The target was a protein containing a type II mannose-6-phosphate isomerase C-terminal domain, from the Parcubacteria group. Its sequence: MISNSRRPASKSVRPWGEYYGWDQGSEWNLKTIYVKPNKRLSLQYHHHREEWWLLVEGDATATVHEGKEELTIPLRKGEVFRVGKKQVHRLSSKKGGVVVEVAYGTFREDDIVRLQDDHGRVPPKKPRRSAARQN

The site was a face of beta strands bearing aromatic and aliphatic side chains, bordered by charged residues and the target's N-terminal segment. The starting design was a 79-residue minibinder: MAKLKDDERFLKLLAYAYYDTLQFRSEKKGKSPFPESAARTAVRLAKEADLLEDDPEYRAELKELAEKNGYDFDELMKQ

Its first helix lay across target Leu30, Trp52, Leu54 and Val102, with the second helix alongside. All structures and binding effects described here were computed, and none was measured. Each variant was built on the best design so far, called the template, and compared with it.

Leu14Asn changed a first-helix leucine that rested against target Leu54 and Val102. The edit was predicted to impair binding severely. No reliable pose emerged, probably because a polar amide suited this hydrophobic patch poorly.

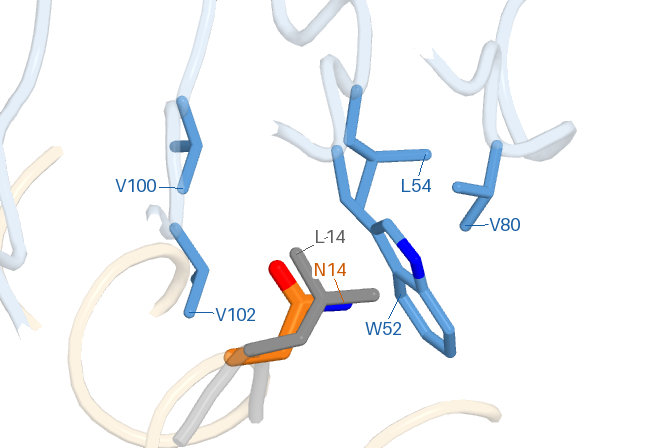
Leu14Asn near target Leu54 and Val102, with the old side chain gray, the new one orange and target residues blue. Throughout, dashed lines are the polar contacts of just the one model drawn; the description keeps to bonds found in a majority of the models.

Thr21Val replaced a first-helix threonine that touched and hydrogen-bonded to target Thr32. This was predicted to impair binding greatly, leaving the binder's placement uncertain. Valine has nearly the same shape but no hydroxyl, suggesting that the hydrogen bond mattered.

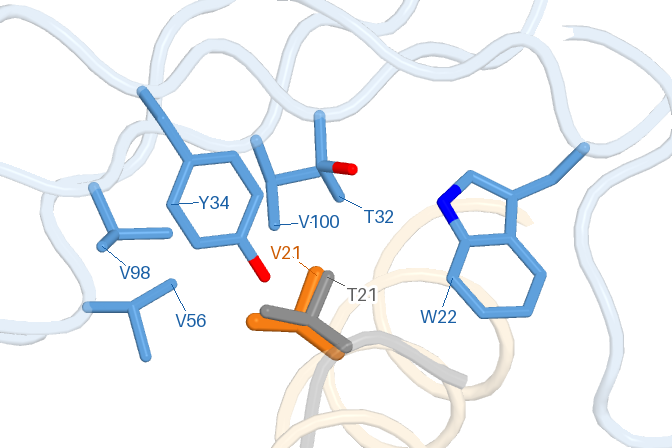
Thr21Val near target Thr32, Tyr34 and Val100.

Tyr19Trp and Phe24Tyr came together in the first helix, where Tyr19 grazed target Asn4 and Phe24 nestled against target Pro8, Tyr20 and Trp22. The pair was predicted to impair binding. Both positions stayed aromatic, and without a dependable pose the cause was unclear.

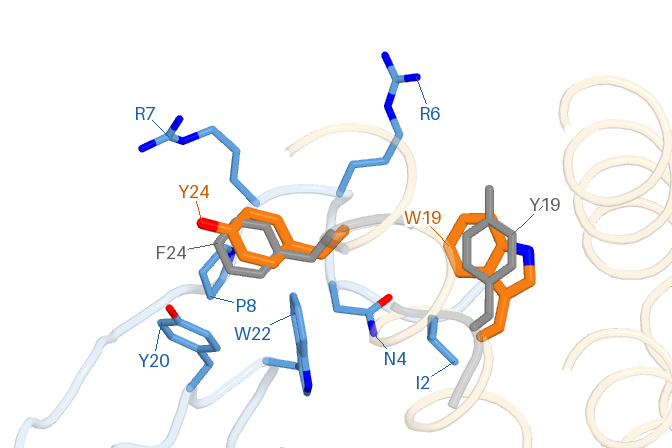
Tyr19Trp and Phe24Tyr near target Asn4, Pro8, Tyr20 and Trp22.

Leu13His and Tyr18Arg altered the same helix. Leu13 had contacted target Trp28, Leu30, Val102 and Tyr104, while Tyr18 covered target Leu54 and Val56. Binding was predicted to be heavily impaired, and no convincing complex formed. Polar or charged groups likely matched these nonpolar surfaces badly.

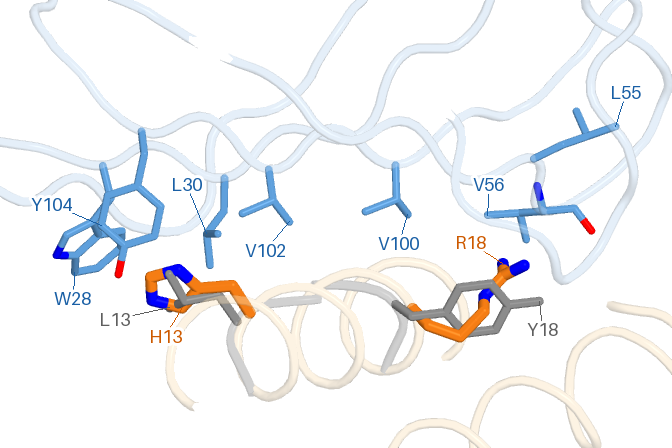
Leu13His and Tyr18Arg laid onto the template's pose, near target Trp28, Leu30 and Val56.

Ala17Leu enlarged a first-helix alanine facing target Leu30, and Tyr18Glu replaced the ring over target Leu54 and Val56. Together they were predicted to impair binding sharply. The binder could not be placed reliably, perhaps through crowding at position 17, burial of a charge at 18, or both.

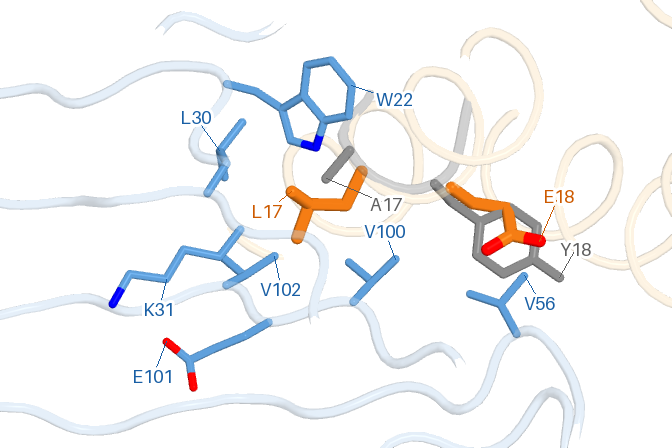
Ala17Leu and Tyr18Glu laid onto the template's pose, near target Leu30, Val56 and Val100.

Ala38His changed a second-helix alanine that only brushed target Val56. It was predicted to improve binding greatly and entered the template. The histidine lay against Val56 and hydrogen-bonded to its backbone, apparently bridging a gap that alanine could not. The gain came even though binder Asp6 now sat near the like charge of target Glu50.

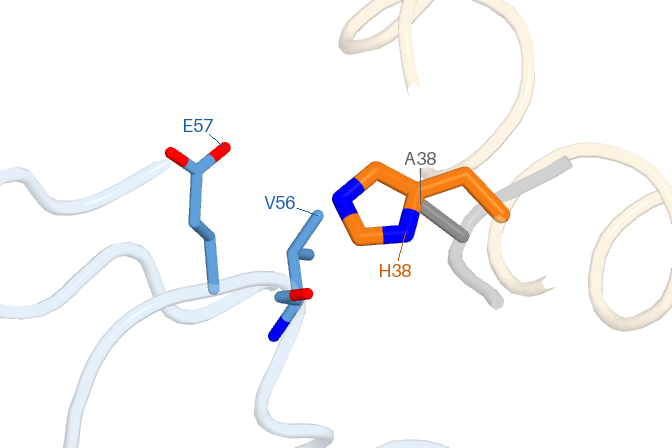
Ala38His beside target Val56 and Glu57.

Leu11Phe and Phe24Gln edited a first-helix leucine on target Trp52 and the ring against target Pro8, Tyr20 and Trp22. The variant was predicted to impair binding severely and gave no trustworthy pose. Lost aromatic packing at 24 was a plausible cause, though added bulk at 11 could have contributed.

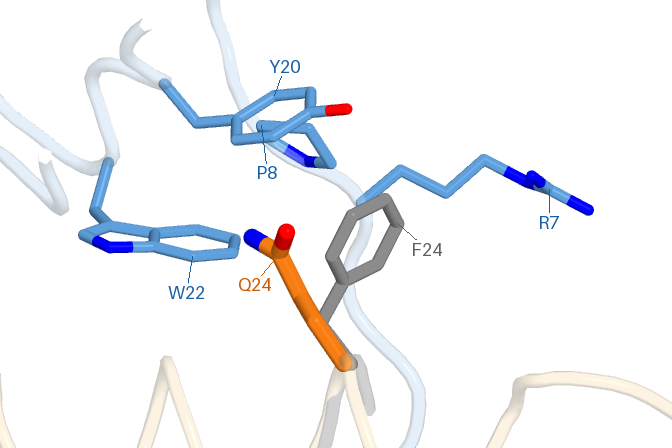
Phe24Gln laid onto the template's pose, near target Pro8, Tyr20 and Trp22.

Asp6Pro removed the binder aspartate near target Glu50. The prediction was that it would greatly impair binding. Proline touched target Trp52, but binder Asp7 lost its contact with that ring and its salt bridge to target Arg82, and binder Phe10 left target Glu50. Proline may have distorted the start of the helix, outweighing any relief from repulsion.

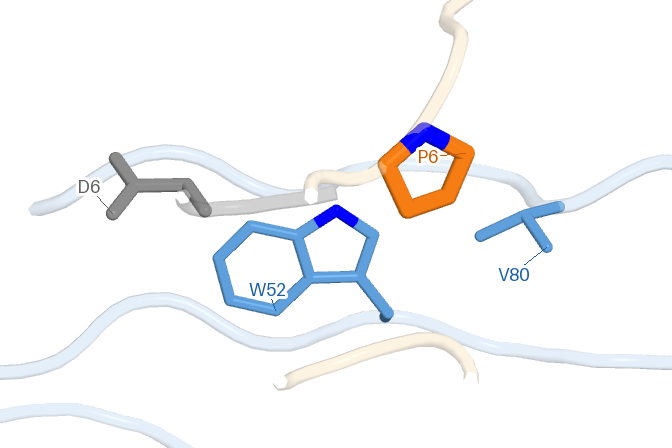
Asp6Pro near target Trp52 and Val80, with the template laid onto the variant's pose.

Leu45Val shortened a second-helix residue that leaned on target Leu54. This alone was predicted to impair binding heavily, with no well-defined pose. Valine may have fallen short of the target, and its branching also suits helices less well.

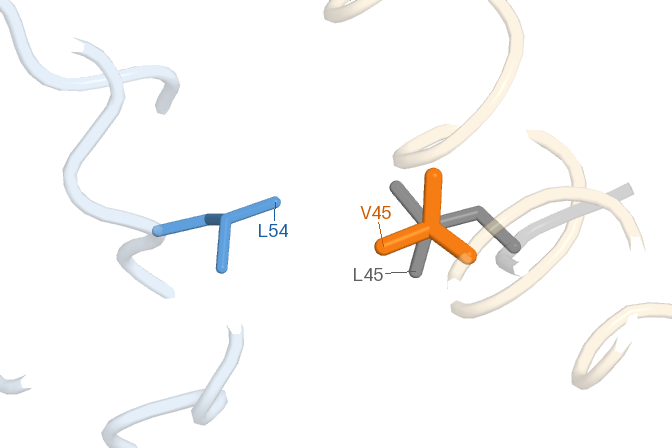
Leu45Val beside target Leu54.

Phe10Tyr and Leu14Phe enlarged two first-helix residues. Phe10 had touched target Glu50, Trp52, Val102, Ala103 and Tyr104, and Leu14 target Trp52, Leu54 and Val102. The combination was predicted to impair binding sharply. Phe14 reached target Val80 and Val100 but left Trp52, Tyr10 kept only Tyr104, and binder Asp7 lost its salt bridge. The extra bulk seemed to unseat this end of the helix.

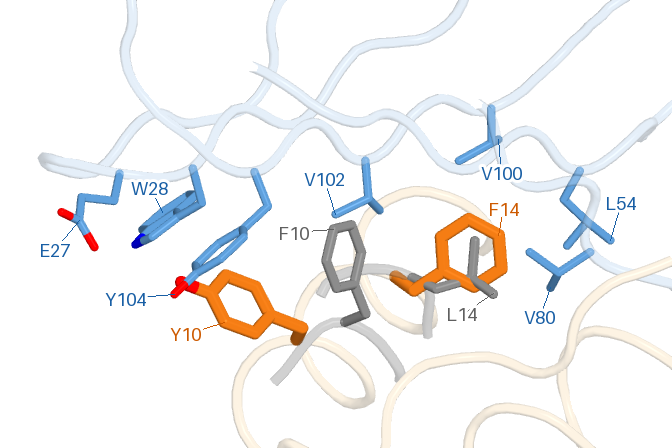
Phe10Tyr and Leu14Phe near target Leu54, Val80, Val102 and Tyr104.

Leu11Lys replaced the leucine on target Trp52, while Lys28Glu reversed a first-helix charge with no steady target partner. These edits were predicted to improve binding, and both were carried forward. Lys11 still lay on Trp52, presumably through its aliphatic stem, and Glu28 formed a salt bridge with target Arg7. Binder Thr21 gained target Val100, and binder Arg25 traded its salt bridge with target Glu57 for a hydrogen bond to Tyr34 and contact with Val98. Either edit could have been responsible.

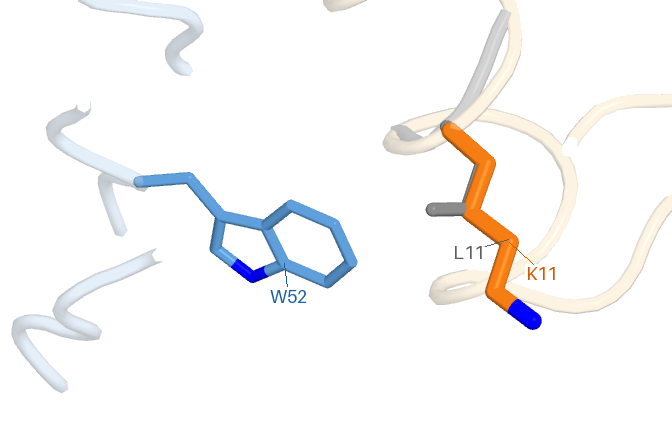
Leu11Lys beside target Trp52.

Lys11Gln and Tyr18Lys changed the lysine on target Trp52 and the tyrosine over target Leu54 and Val56. Binding was predicted to be severely impaired, and the pose was unresolved. A charge at 18 again looked unsuitable, although it was never tested alone.

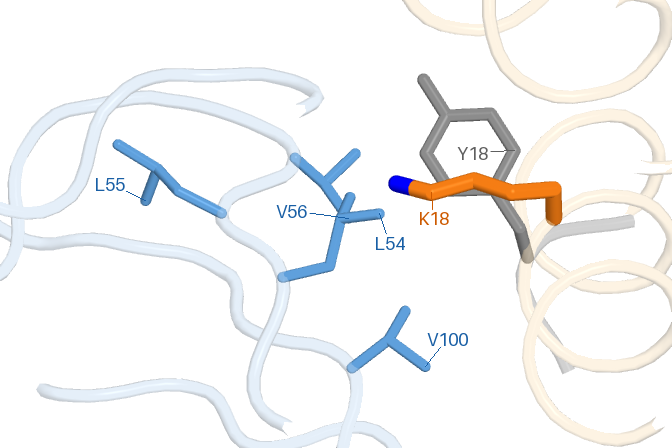
Tyr18Lys laid onto the template's pose, near target Leu54 and Val56.

Arg9Leu removed a first-helix arginine that touched and hydrogen-bonded to target Tyr104, and Ala17Phe put a ring opposite target Leu30. They were predicted to impair binding greatly. No credible pose remained, which could have reflected the lost hydrogen bond or too little room at 17.

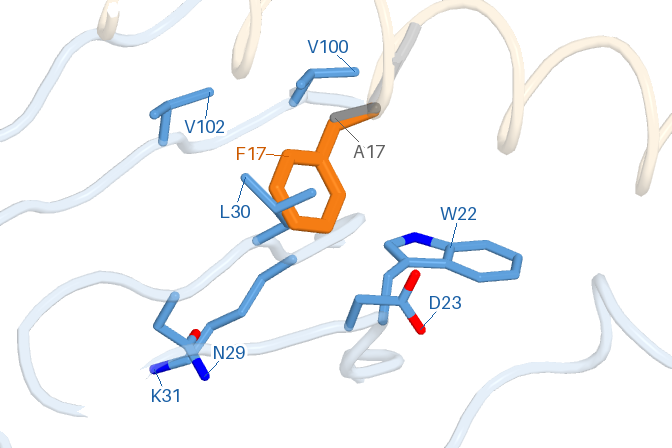
Ala17Phe laid onto the template's pose, near target Trp22, Leu30 and Val100.

Phe10Ile replaced the ring beside target Trp52 and Tyr104, and Asp20Lys reversed a first-helix charge that paired with target Arg6 and touched Trp22. Predicted binding was about unchanged, so the template stayed. In a shifted pose, Ile10 kept only Trp52 and Tyr104, while Lys20 kept Trp22 and hydrogen-bonded to the backbone of target Ser5. Binder Leu14 exchanged target Leu54 for Val80. Gains and losses may have cancelled.

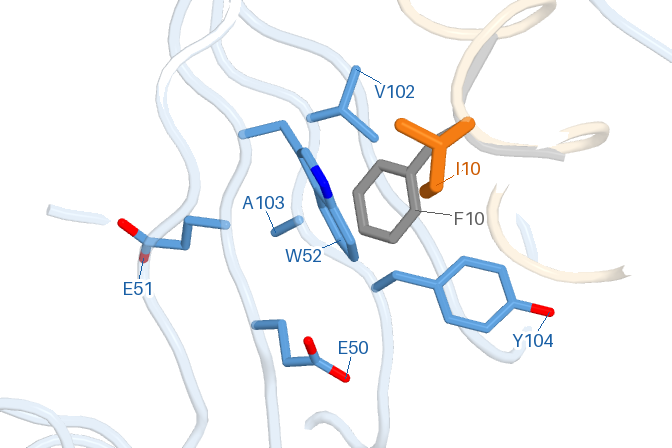
Phe10Ile near target Trp52, Val102 and Tyr104.

Arg25Leu replaced the arginine on target Tyr34 and Val98, and Lys29Met replaced a loop lysine that paired with target Glu18 and hydrogen-bonded to Tyr20. The variant was predicted to impair binding heavily. Leu25 rested on Tyr34, which Met29 scarcely reached. Nonpolar contact apparently failed to make up for the lost polar bonds.

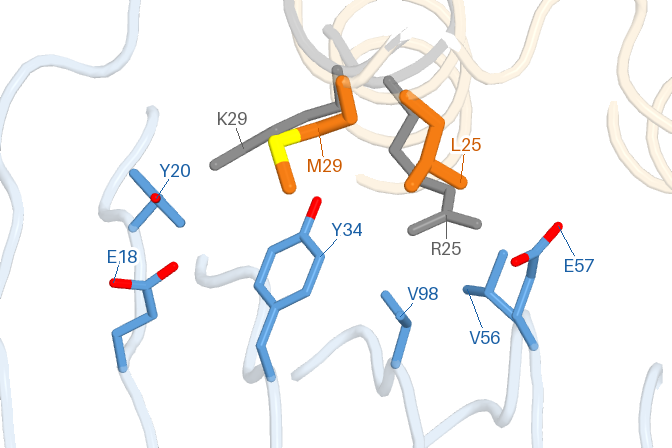
Arg25Leu and Lys29Met near target Glu18, Tyr20, Tyr34 and Val98.

Leu14Ile reshaped the residue on target Trp52, Leu54 and Val102, while Phe24Asn removed the ring against target Pro8, Tyr20 and Trp22. This pairing was predicted to impair binding severely, without a reliable binding mode. Altered branching, lost aromatic surface or both could have loosened the fit.

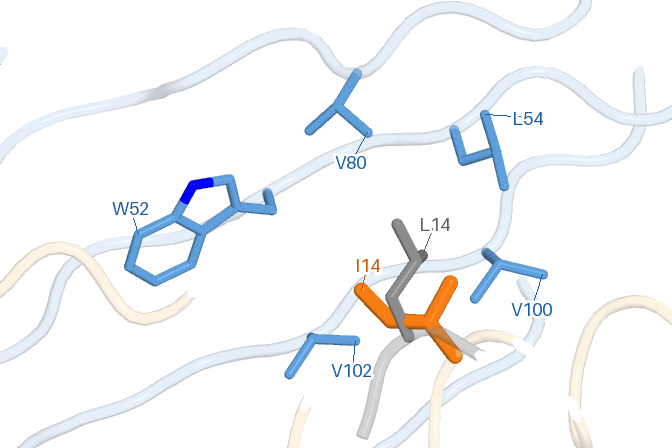
Leu14Ile near target Trp52, Leu54 and Val102.

Asp20Leu and Lys29Gln neutralized the aspartate contacting target Arg6 and Trp22 and the lysine contacting target Glu18 and Tyr20. They were predicted to improve binding and joined the template. Both salt bridges disappeared, but Leu20 lay against Trp22 and Gln29 hydrogen-bonded to target Tyr34. A nonpolar partner for the indole, the new hydrogen bond, or both may have outweighed those losses and the approach of binder Lys68 to target Arg6.

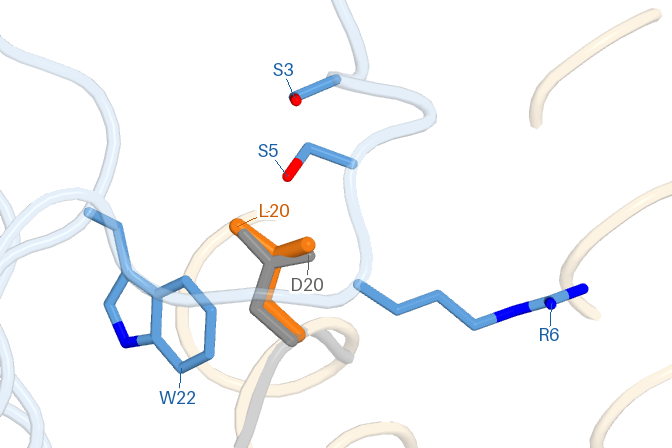
Asp20Leu near target Arg6 and Trp22.

Gln29Lys and His38Arg replaced the glutamine bonded to target Tyr34 and the histidine that now hydrogen-bonded to target Glu57 and the Val56 backbone. Binding was predicted to be greatly impaired. Lys29 found no lasting partner. Arg38 kept the backbone bond but merely touched Glu57 and came near target Lys77, so lost hydrogen bonds and charge repulsion were likely causes.

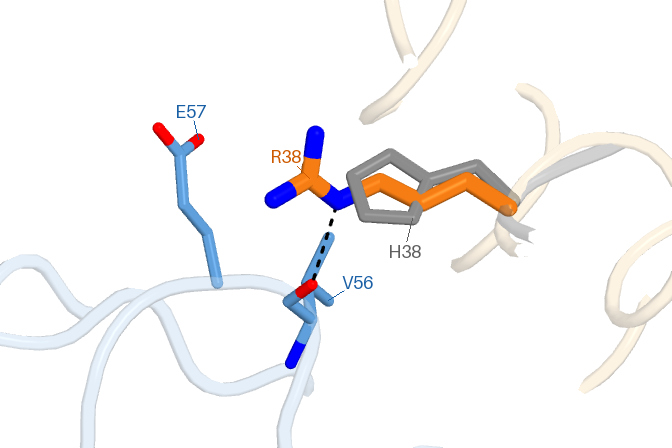
His38Arg beside target Val56 and Glu57.

The best design carried Leu11Lys, Asp20Leu, Lys28Glu, Lys29Gln and Ala38His, which together were predicted to improve binding greatly over the start. Its interface was modelled with confidence, although binder Glu28 no longer showed its salt bridge. Its sequence: MAKLKDDERFKKLLAYAYYLTLQFRSEEQGKSPFPESHARTAVRLAKEADLLEDDPEYRAELKELAEKNGYDFDELMKQ

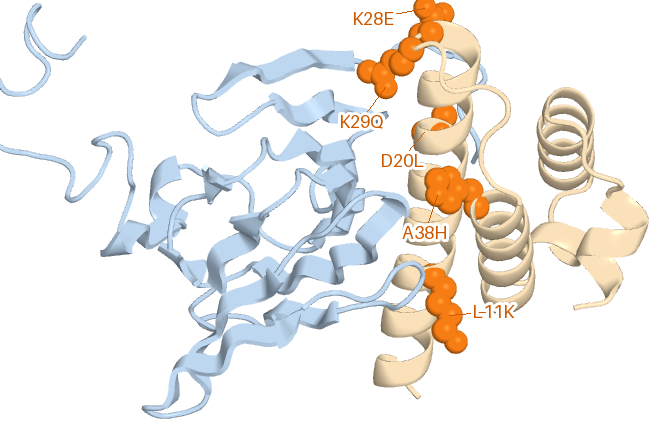
The final complex, with the target pale blue, the binder pale orange and side chains differing from the start as orange spheres.

Overall, the predictions favored a helix with a closely fitted hydrophobic face: binder Phe10, Leu13, Leu14 and Tyr18 over the target's strands, a small Ala17 opposite target Leu30, and Phe24 against target Pro8, Tyr20 and Trp22, supported by Leu45 from the second helix. Around that face they favored hydrogen bonds from binder Thr21 to target Thr32, His38 to target Glu57 and the Val56 backbone, Arg9 to target Tyr104, and Arg25 and Gln29 to target Tyr34. Binder positions 11 and 20 accepted charged or nonpolar side chains able to lie against a tryptophan.

The clearest evidence came from single edits, which favored histidine at 38 and argued against asparagine at 14, losing the hydroxyl at 21, shortening 45 and placing proline at 6. Paired edits suggested, less directly, avoiding bulk at 17, charge at 18, polar replacements at 13 or 24, and enlarging 10 and 14 together.